The target is a carrier domain-containing protein from an unclassified Pseudonocardia.

Target sequence: MATHAFPEAEAAIIALILDNNPELTTVDPGEDLIESRLIDSLQFVEVLAIIEDAIGHEVDVSRLTVNDFRSLDAIARTFFTNDVGASA

Starting nanobody, numbered sequentially along the chain: QVQLQESGGGLVQAGGSLRLSCAASGSSISDYDIGWYRQAPGKQRELVAHSFGAKYALYADSVKGRFTISRDNAKNTVYLQMNSLKPEDTAVYYCNAVPESRTRSTEPYWGQGTQVTVSS

In silico complex, binder last:
Amino acid sequence: MATHAFPEAEAAIIALILDNNPELTTVDPGEDLIESRLIDSLQFVEVLAIIEDAIGHEVDVSRLTVNDFRSLDAIARTFFTNDVGASA
Amino acid sequence: QVQLQESGGGLVQAGGSLRLSCAASGSSISDYDIGWYRQAPGKQRELVAHSFGAKYALYADSVKGRFTISRDNAKNTVYLQMNSLKPEDTAVYYCNAVPESRTRSTEPYWGQGTQVTVSS
Repeated sequence: MATHAFPEAEAAIIALILDNNPELTTVDPGEDLIESRLIDSLQFVEVLAIIEDAIGHEVDVSRLTVNDFRSLDAIARTFFTNDVGASA
Repeated sequence: QVQLQESGGGLVQAGGSLRLSCAASGSSISDYDIGWYRQAPGKQRELVAHSFGAKYALYADSVKGRFTISRDNAKNTVYLQMNSLKPEDTAVYYCNAVPESRTRSTEPYWGQGTQVTVSS
């Protein structure tokens, strides 16, 4: 059984960001989500939920760094790229 | 409308510890995401730690496991506990506060900074 966990997770994260920032039409994959304030405390929790649903287990935030979560590219590298075959 | 004042900086030997304070007035810190940044001479300011409300915090790779952000709502103060300090941690440290609200047009509030110097 194969799933496309990252493409679906990425799309859901992008939709969340765009819904909460109506002036935007796209999200640059390299843009700093934290310093640009594209995500806030509630959205951080919602992004975690999207990731956990896609990877099938809980995320231990205490093991993450800022760079693991800072952009869409960082999220992809941290949660999906190291296990590309399983996610694709 | 929040005012921030850092304190607790100073000179410490490598391997030592410091606790920085970011005292807030004018508003409750419970309404803000709090960040700690640092800037060494001739370098760009870098994010050291960021709290998402009271529940989650993320740290820069270079400080993970050594630095801890915490809050004391009764004192309206945020702390940065810095352990196992290294000479490369030498910098001016700033706290900032960003409202948890969805408004991106609100500029972050910044403190004036506190100098941390770690001797080898």

All structures and binding outcomes here are computer predictions, not measurements.

What would you expect H50T+G53N+Y56M, all in the binder's CDR2, to do to binding?

Prediction: Probably weaken it greatly. In the parent, H50 rests on target I34, the G53 backbone hydrogen-bonds to target S41, and Y56 covers the target's hydrophobic F44, V45, L48 and V61. The candidate finds no reliable pose. Losing two rings from a greasy surface may be responsible, but the substitutions cannot be separated.

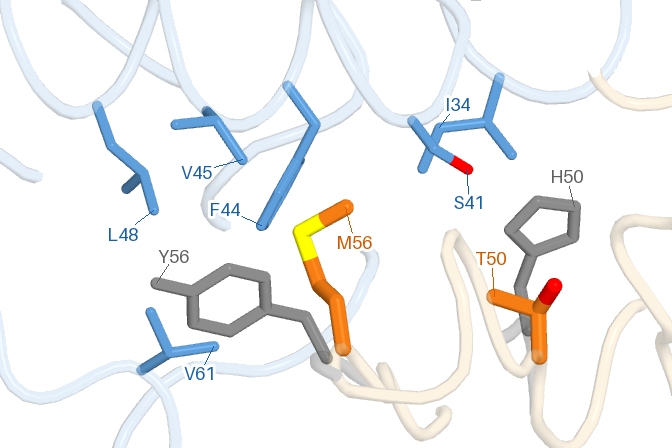
Y56M and H50T overlaid on the parent's pose near target I34, F44, V45, L48 and V61, with old side chains gray, new ones orange and target residues blue. Only one of the repeated predictions is pictured each time, with dashes for its possible hydrogen bonds; the text follows the consensus of the predictions, so the two can differ.

Is F52N+G53D+R104Y beneficial, detrimental or neutral?

Prediction: Strongly detrimental, with no dependable placement on the target. The parent's F52 lies against target I34, D40, S41 and F44, while R104 in CDR3 forms a salt bridge with target E23. The candidate gives up that ring and that charge, and adds an acid that may sit poorly near target D40.

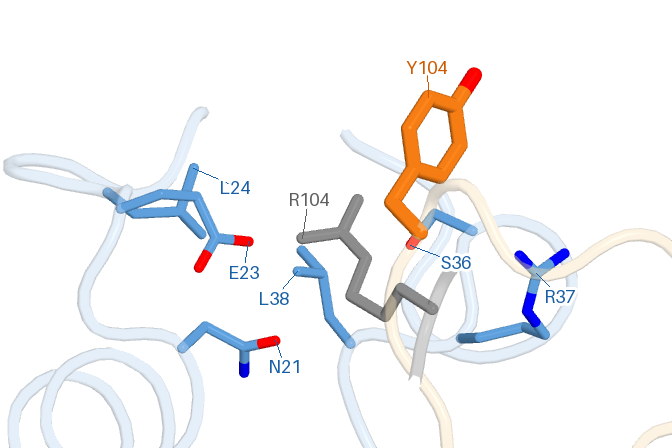
R104Y overlaid on the parent's pose near target E23, R37 and L38.

Could V98N+E100I, in CDR3, cost the binder some of its modelled grip?

Prediction: No, the grip tightens. Binder N98 leans on target R37 as the valine did. Position 100 trades a hydrogen bond to target S41 for packing against L42. Matching a hydrophobic neighbor and removing an acid near target D40 plausibly help, although neither substitution is tested alone. This candidate becomes the parent.

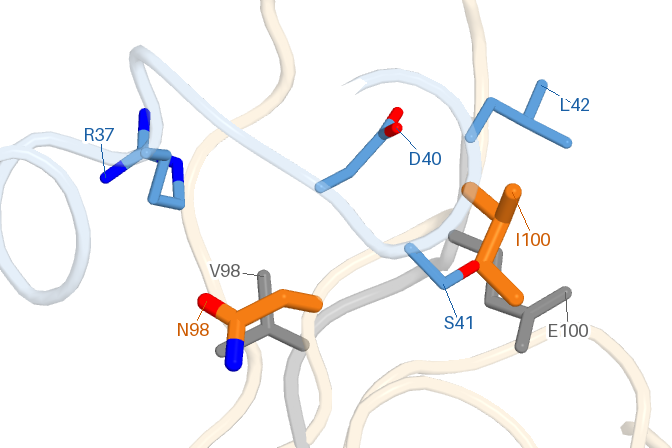
E100I and V98N beside target R37, D40, S41 and L42.

Does H50N+Y56F+E107Q make a better or a worse binder?

Prediction: A much worse binder. F56 keeps the tyrosine's contacts with target F44, L48 and V61, and CDR3 position 107 only grazes target R37 before and after. The clearest change is that N50 loses the histidine's hold on target I34, which makes it the likeliest cause.

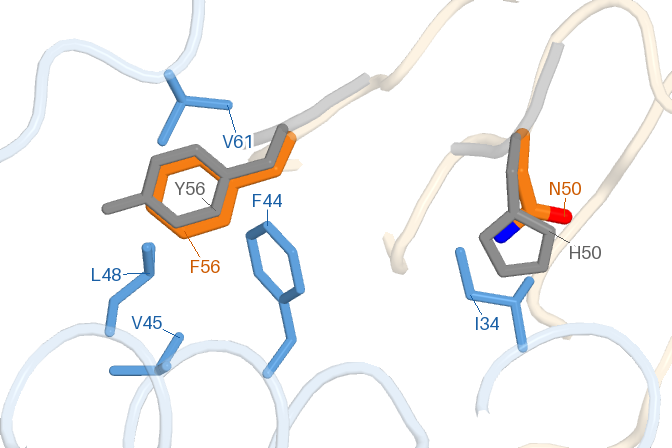
Y56F and H50N beside target I34, F44, L48 and V61.

How would you expect binding to respond to L58R+R102Y+S105G?

Prediction: It probably weakens sharply, and no convincing pose emerges. The parent's L58, in CDR2, nestles among target F44, L64, T65, V66 and F69, a largely nonpolar site that seems ill suited to arginine. In CDR3, the candidate also gives up R102's salt bridge to target E46, whereas S105 only brushed target R37.

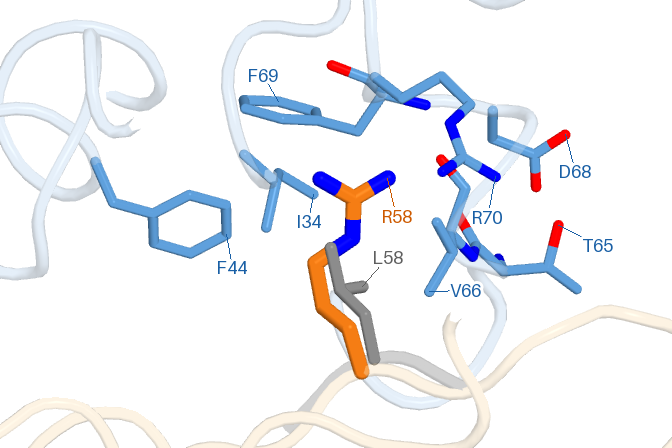
L58R overlaid on the parent's pose near target F44, T65, V66 and F69.

Which label fits D33L+Y59N: beneficial, detrimental or neutral?

Prediction: Highly detrimental, again without a trustworthy pose. Although binder D33, in CDR1, sits near the like-charged target D40, it hydrogen-bonds to both the side chain and backbone of target S41. Leucine cannot do that. Y59, in CDR2, bonds to target V66 backbone to backbone, which asparagine could in principle preserve, so suspicion falls more on D33L.

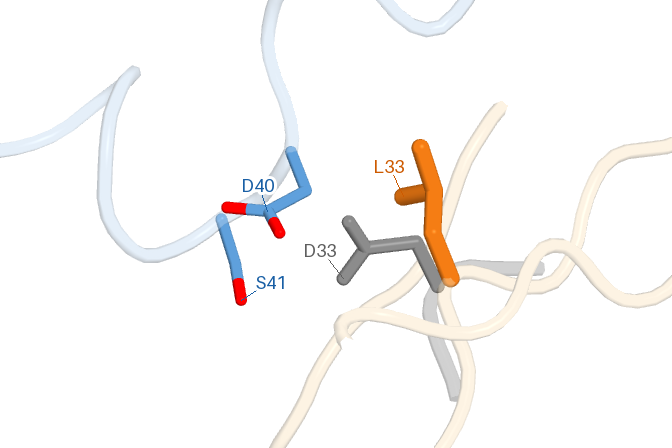
D33L overlaid on the parent's pose beside target D40 and S41.

Might D33L+L58V+R102N loosen the predicted grip?

Prediction: Yes, it loosens severely, and the binder has no settled position. The candidate removes the aspartate that holds target S41, shortens the leucine against target F44 and F69, and drops the charge paired with target E46. Two such results with D33L suggest that the aspartate matters, though neither isolates it.

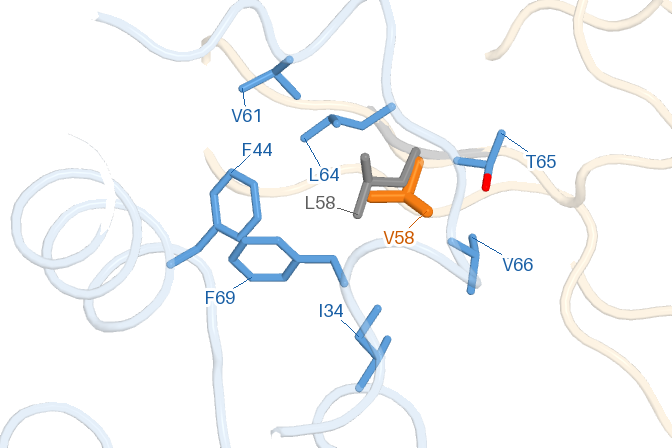
L58V overlaid on the parent's pose near target F44, L64, V66 and F69.

Would you judge the binder better or worse with G53N+R102M+S105E?

Prediction: Worse. Binder N53 skims target S41, as the parent's glycine does. M102 loses the salt bridge to target E46, and neither it nor E105 makes a lasting contact. CDR3 also becomes more negative, which may be unwelcome on this acidic target.

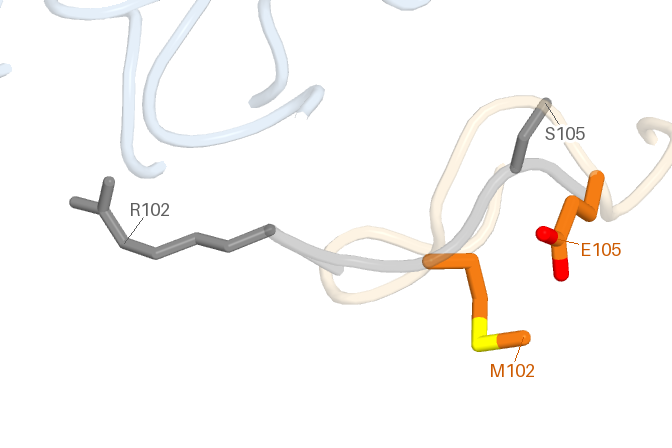
R102M and S105E with the parent overlaid on the candidate's pose, and no target residue near enough to draw.

What, if anything, should L58V+R102K do to binding strength?

Prediction: Probably weaken it. Binder V58 still reaches target V66 and F69 but loses F44, L64 and T65, suggesting that valine is too short for the site. K102 keeps the positive charge but not the bridge to target E46, and only brushes N20, N21 and Q43. Either loss could contribute.

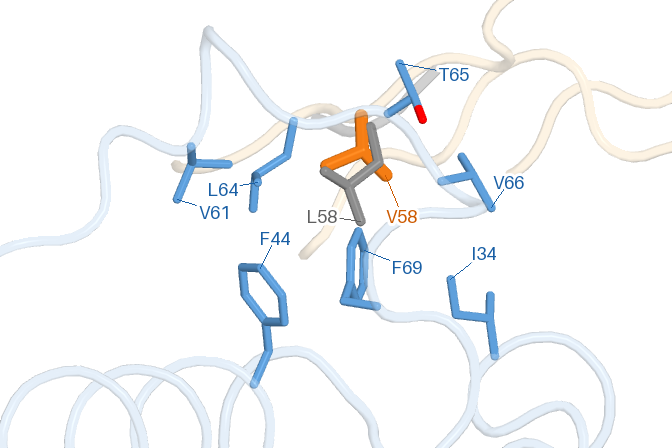
L58V among target F44, L64, T65, V66 and F69.

Would you call S101G+T103G, in CDR3, beneficial, detrimental or neutral?

Prediction: Beneficial. Binder G101 keeps the backbone hydrogen bond to target D40, and G103 lightly meets target N20, N21 and R37, where threonine had no stable contact. Neighboring R104 gains a salt bridge to target E31, plus packing and a backbone hydrogen bond with R37. The glycines may let the loop settle closer. This candidate is the new parent.

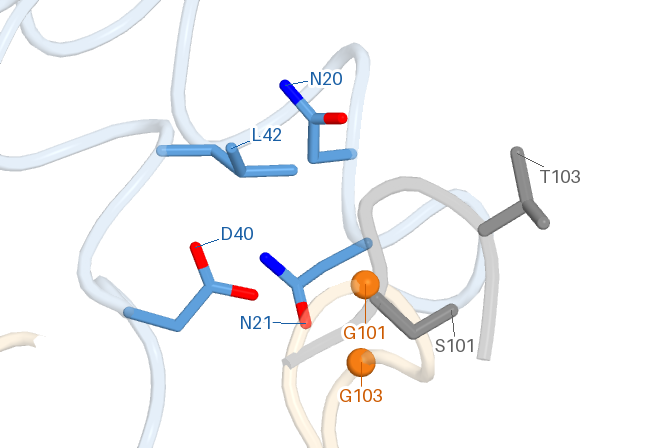
S101G and T103G near target N20, N21, D40 and L42.

Could the binder lose any modelled grip through F52L+G101S?

Prediction: Yes, a great deal. The parent's F52 spans target I34, I39, D40, S41 and F44, while leucine reaches only the last two. S101 retains the backbone bond to target D40, though binder R104 loses its own to R37. The missing ring looks like the main cost, but restoring serine may add to it.

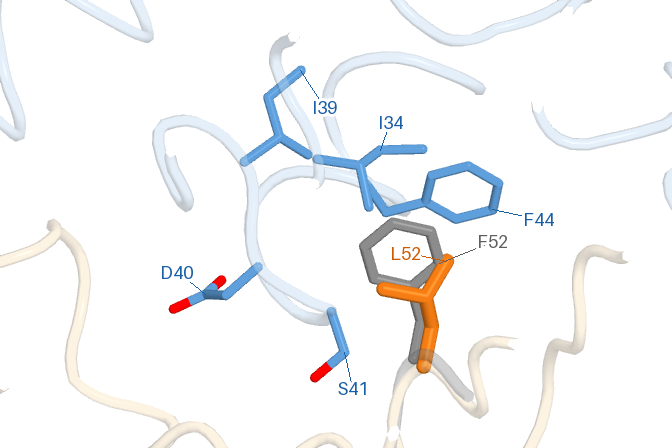
F52L beside target I34, I39, D40, S41 and F44.

Does D31I+R102G+S105K leave us with a better or a worse binder?

Prediction: A better binder. Position 31, in CDR1, has no persistent contact either way. In this parent R102 merely grazes target D40, so glycine sacrifices little. K105 now packs against target E23, where serine held nothing. That contact, with a positive charge beside an acid, is a plausible source of the gain. All three substitutions pass into the parent.

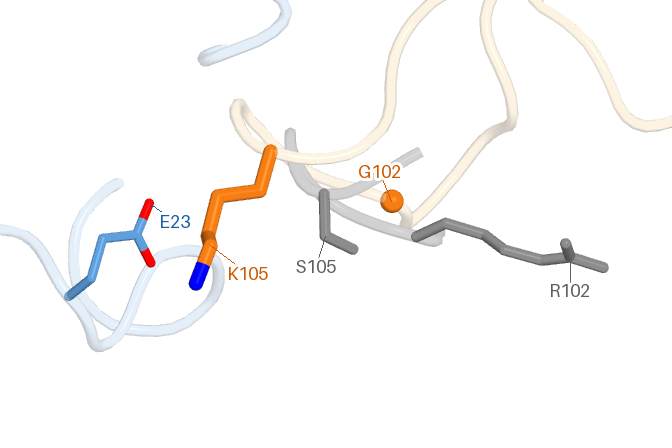
R102G and S105K with target E23.

What effect on binding would you anticipate from F52I+N98E?

Prediction: Probably a large weakening. Binder E98 adds a salt bridge to target R37, but I52, like leucine, keeps only target S41 and F44. Binder H50 also slips off target I34, and framework Y37 off target E35. The new charge pair apparently cannot make up for the aromatic ring.

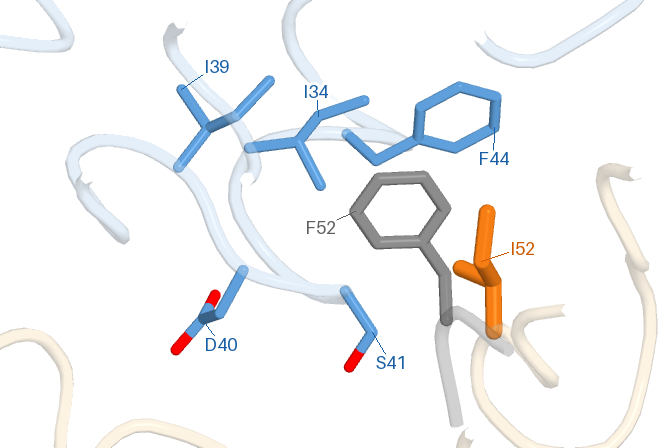
F52I beside target I34, I39, D40, S41 and F44.

Beneficial, detrimental or neutral: where does G101T+G103S belong?

Prediction: Detrimental. Binder T101 preserves the backbone bond to target D40, S103 remains only lightly engaged, and R104 even gains a salt bridge to target E23. The contacts do not explain the decline; the loop may simply favor glycine's backbone freedom.

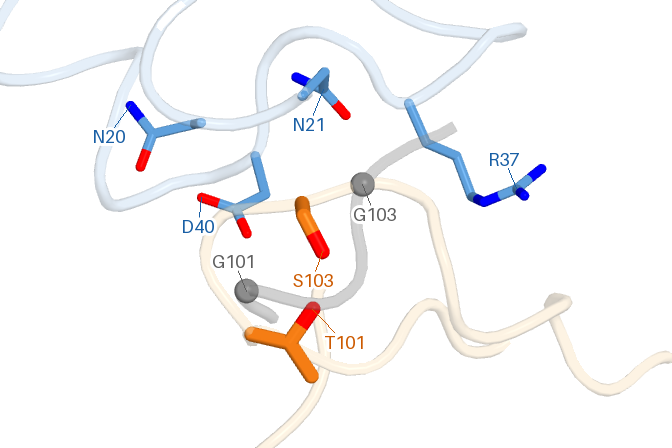
G103S and G101T near target N20, N21, R37 and D40.

Is any of the computed grip at risk from H50I+G53R?

Prediction: Yes, it loosens substantially. Binder I50 hardly reaches target I34, and R53 makes no more of target S41 than glycine did. Between them, F52 loses target I34 and I39. Either substitution could be disturbing that ring, and hydrophobicity alone does not appear sufficient at position 50.

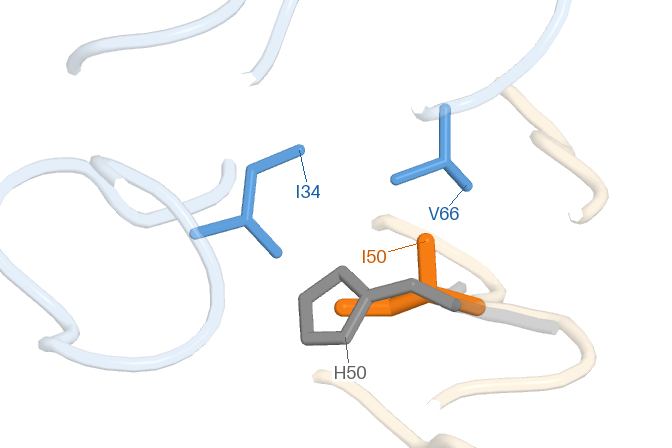
H50I near target I34 and V66.

How would you assess G101I+P108T, in CDR3: a better binder or a worse one?

Prediction: A far worse one. T108 replaces proline's packing on target R37 with a hydrogen bond, but I101 loses the backbone bond to target D40, and binder R104 loses its backbone bonds to target N21 and R37. Added bulk at 101 or the loss of proline's rigidity may displace the loop.

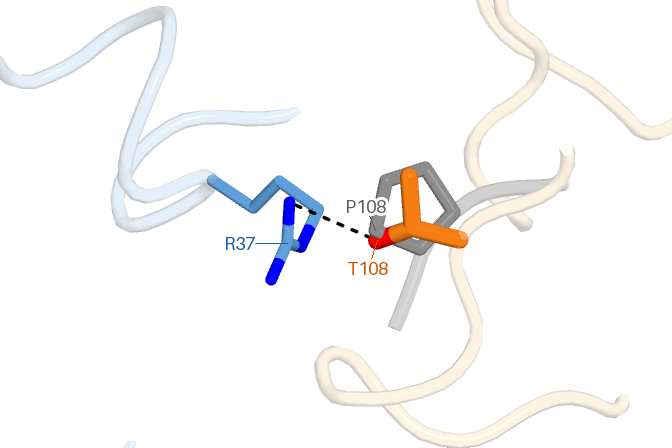
P108T beside target R37.

The best design overall is the parent carrying D31I+V98N+E100I+S101G+R102G+T103G+S105K. It is predicted to bind far better than the starting nanobody, with a confidently modelled interface.

Final sequence: QVQLQESGGGLVQAGGSLRLSCAASGSSISIYDIGWYRQAPGKQRELVAHSFGAKYALYADSVKGRFTISRDNAKNTVYLQMNSLKPEDTAVYYCNANPIGGGRKTEPYWGQGTQVTVSS

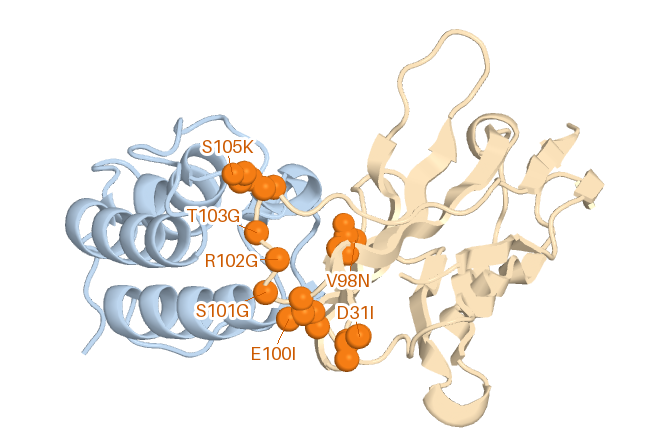
The whole final complex, with the target pale blue, the binder pale orange and the substituted side chains as orange spheres.

What, then, does this target want? The predictions favor a CDR2 that covers its hydrophobic surface: histidine at 50 on target I34, phenylalanine at 52 reaching from I34 and I39 to F44, an aromatic ring at 56 over F44, L48 and V61, and leucine at 58 against V66 and F69. Polar anchors surround that core. Binder D33 holds target S41, the Y59 backbone pairs with target V66, and framework D61 and K64 hydrogen-bond along the target stretch from S62 to N67.

In CDR3, the predictions favor a hydrophobic residue at 100 for target L42, glycines at 101 to 103 with a backbone bond to target D40, and lysine at 105 beside target E23. Binder N98, R104, T106, E107 and P108 gather around target R37.

The changes to avoid appear to be replacing the rings at 50 and 52, shortening or charging 58, making 33 hydrophobic, and adding bulk at 101. Because every candidate combines substitutions, these single-position preferences remain inferences.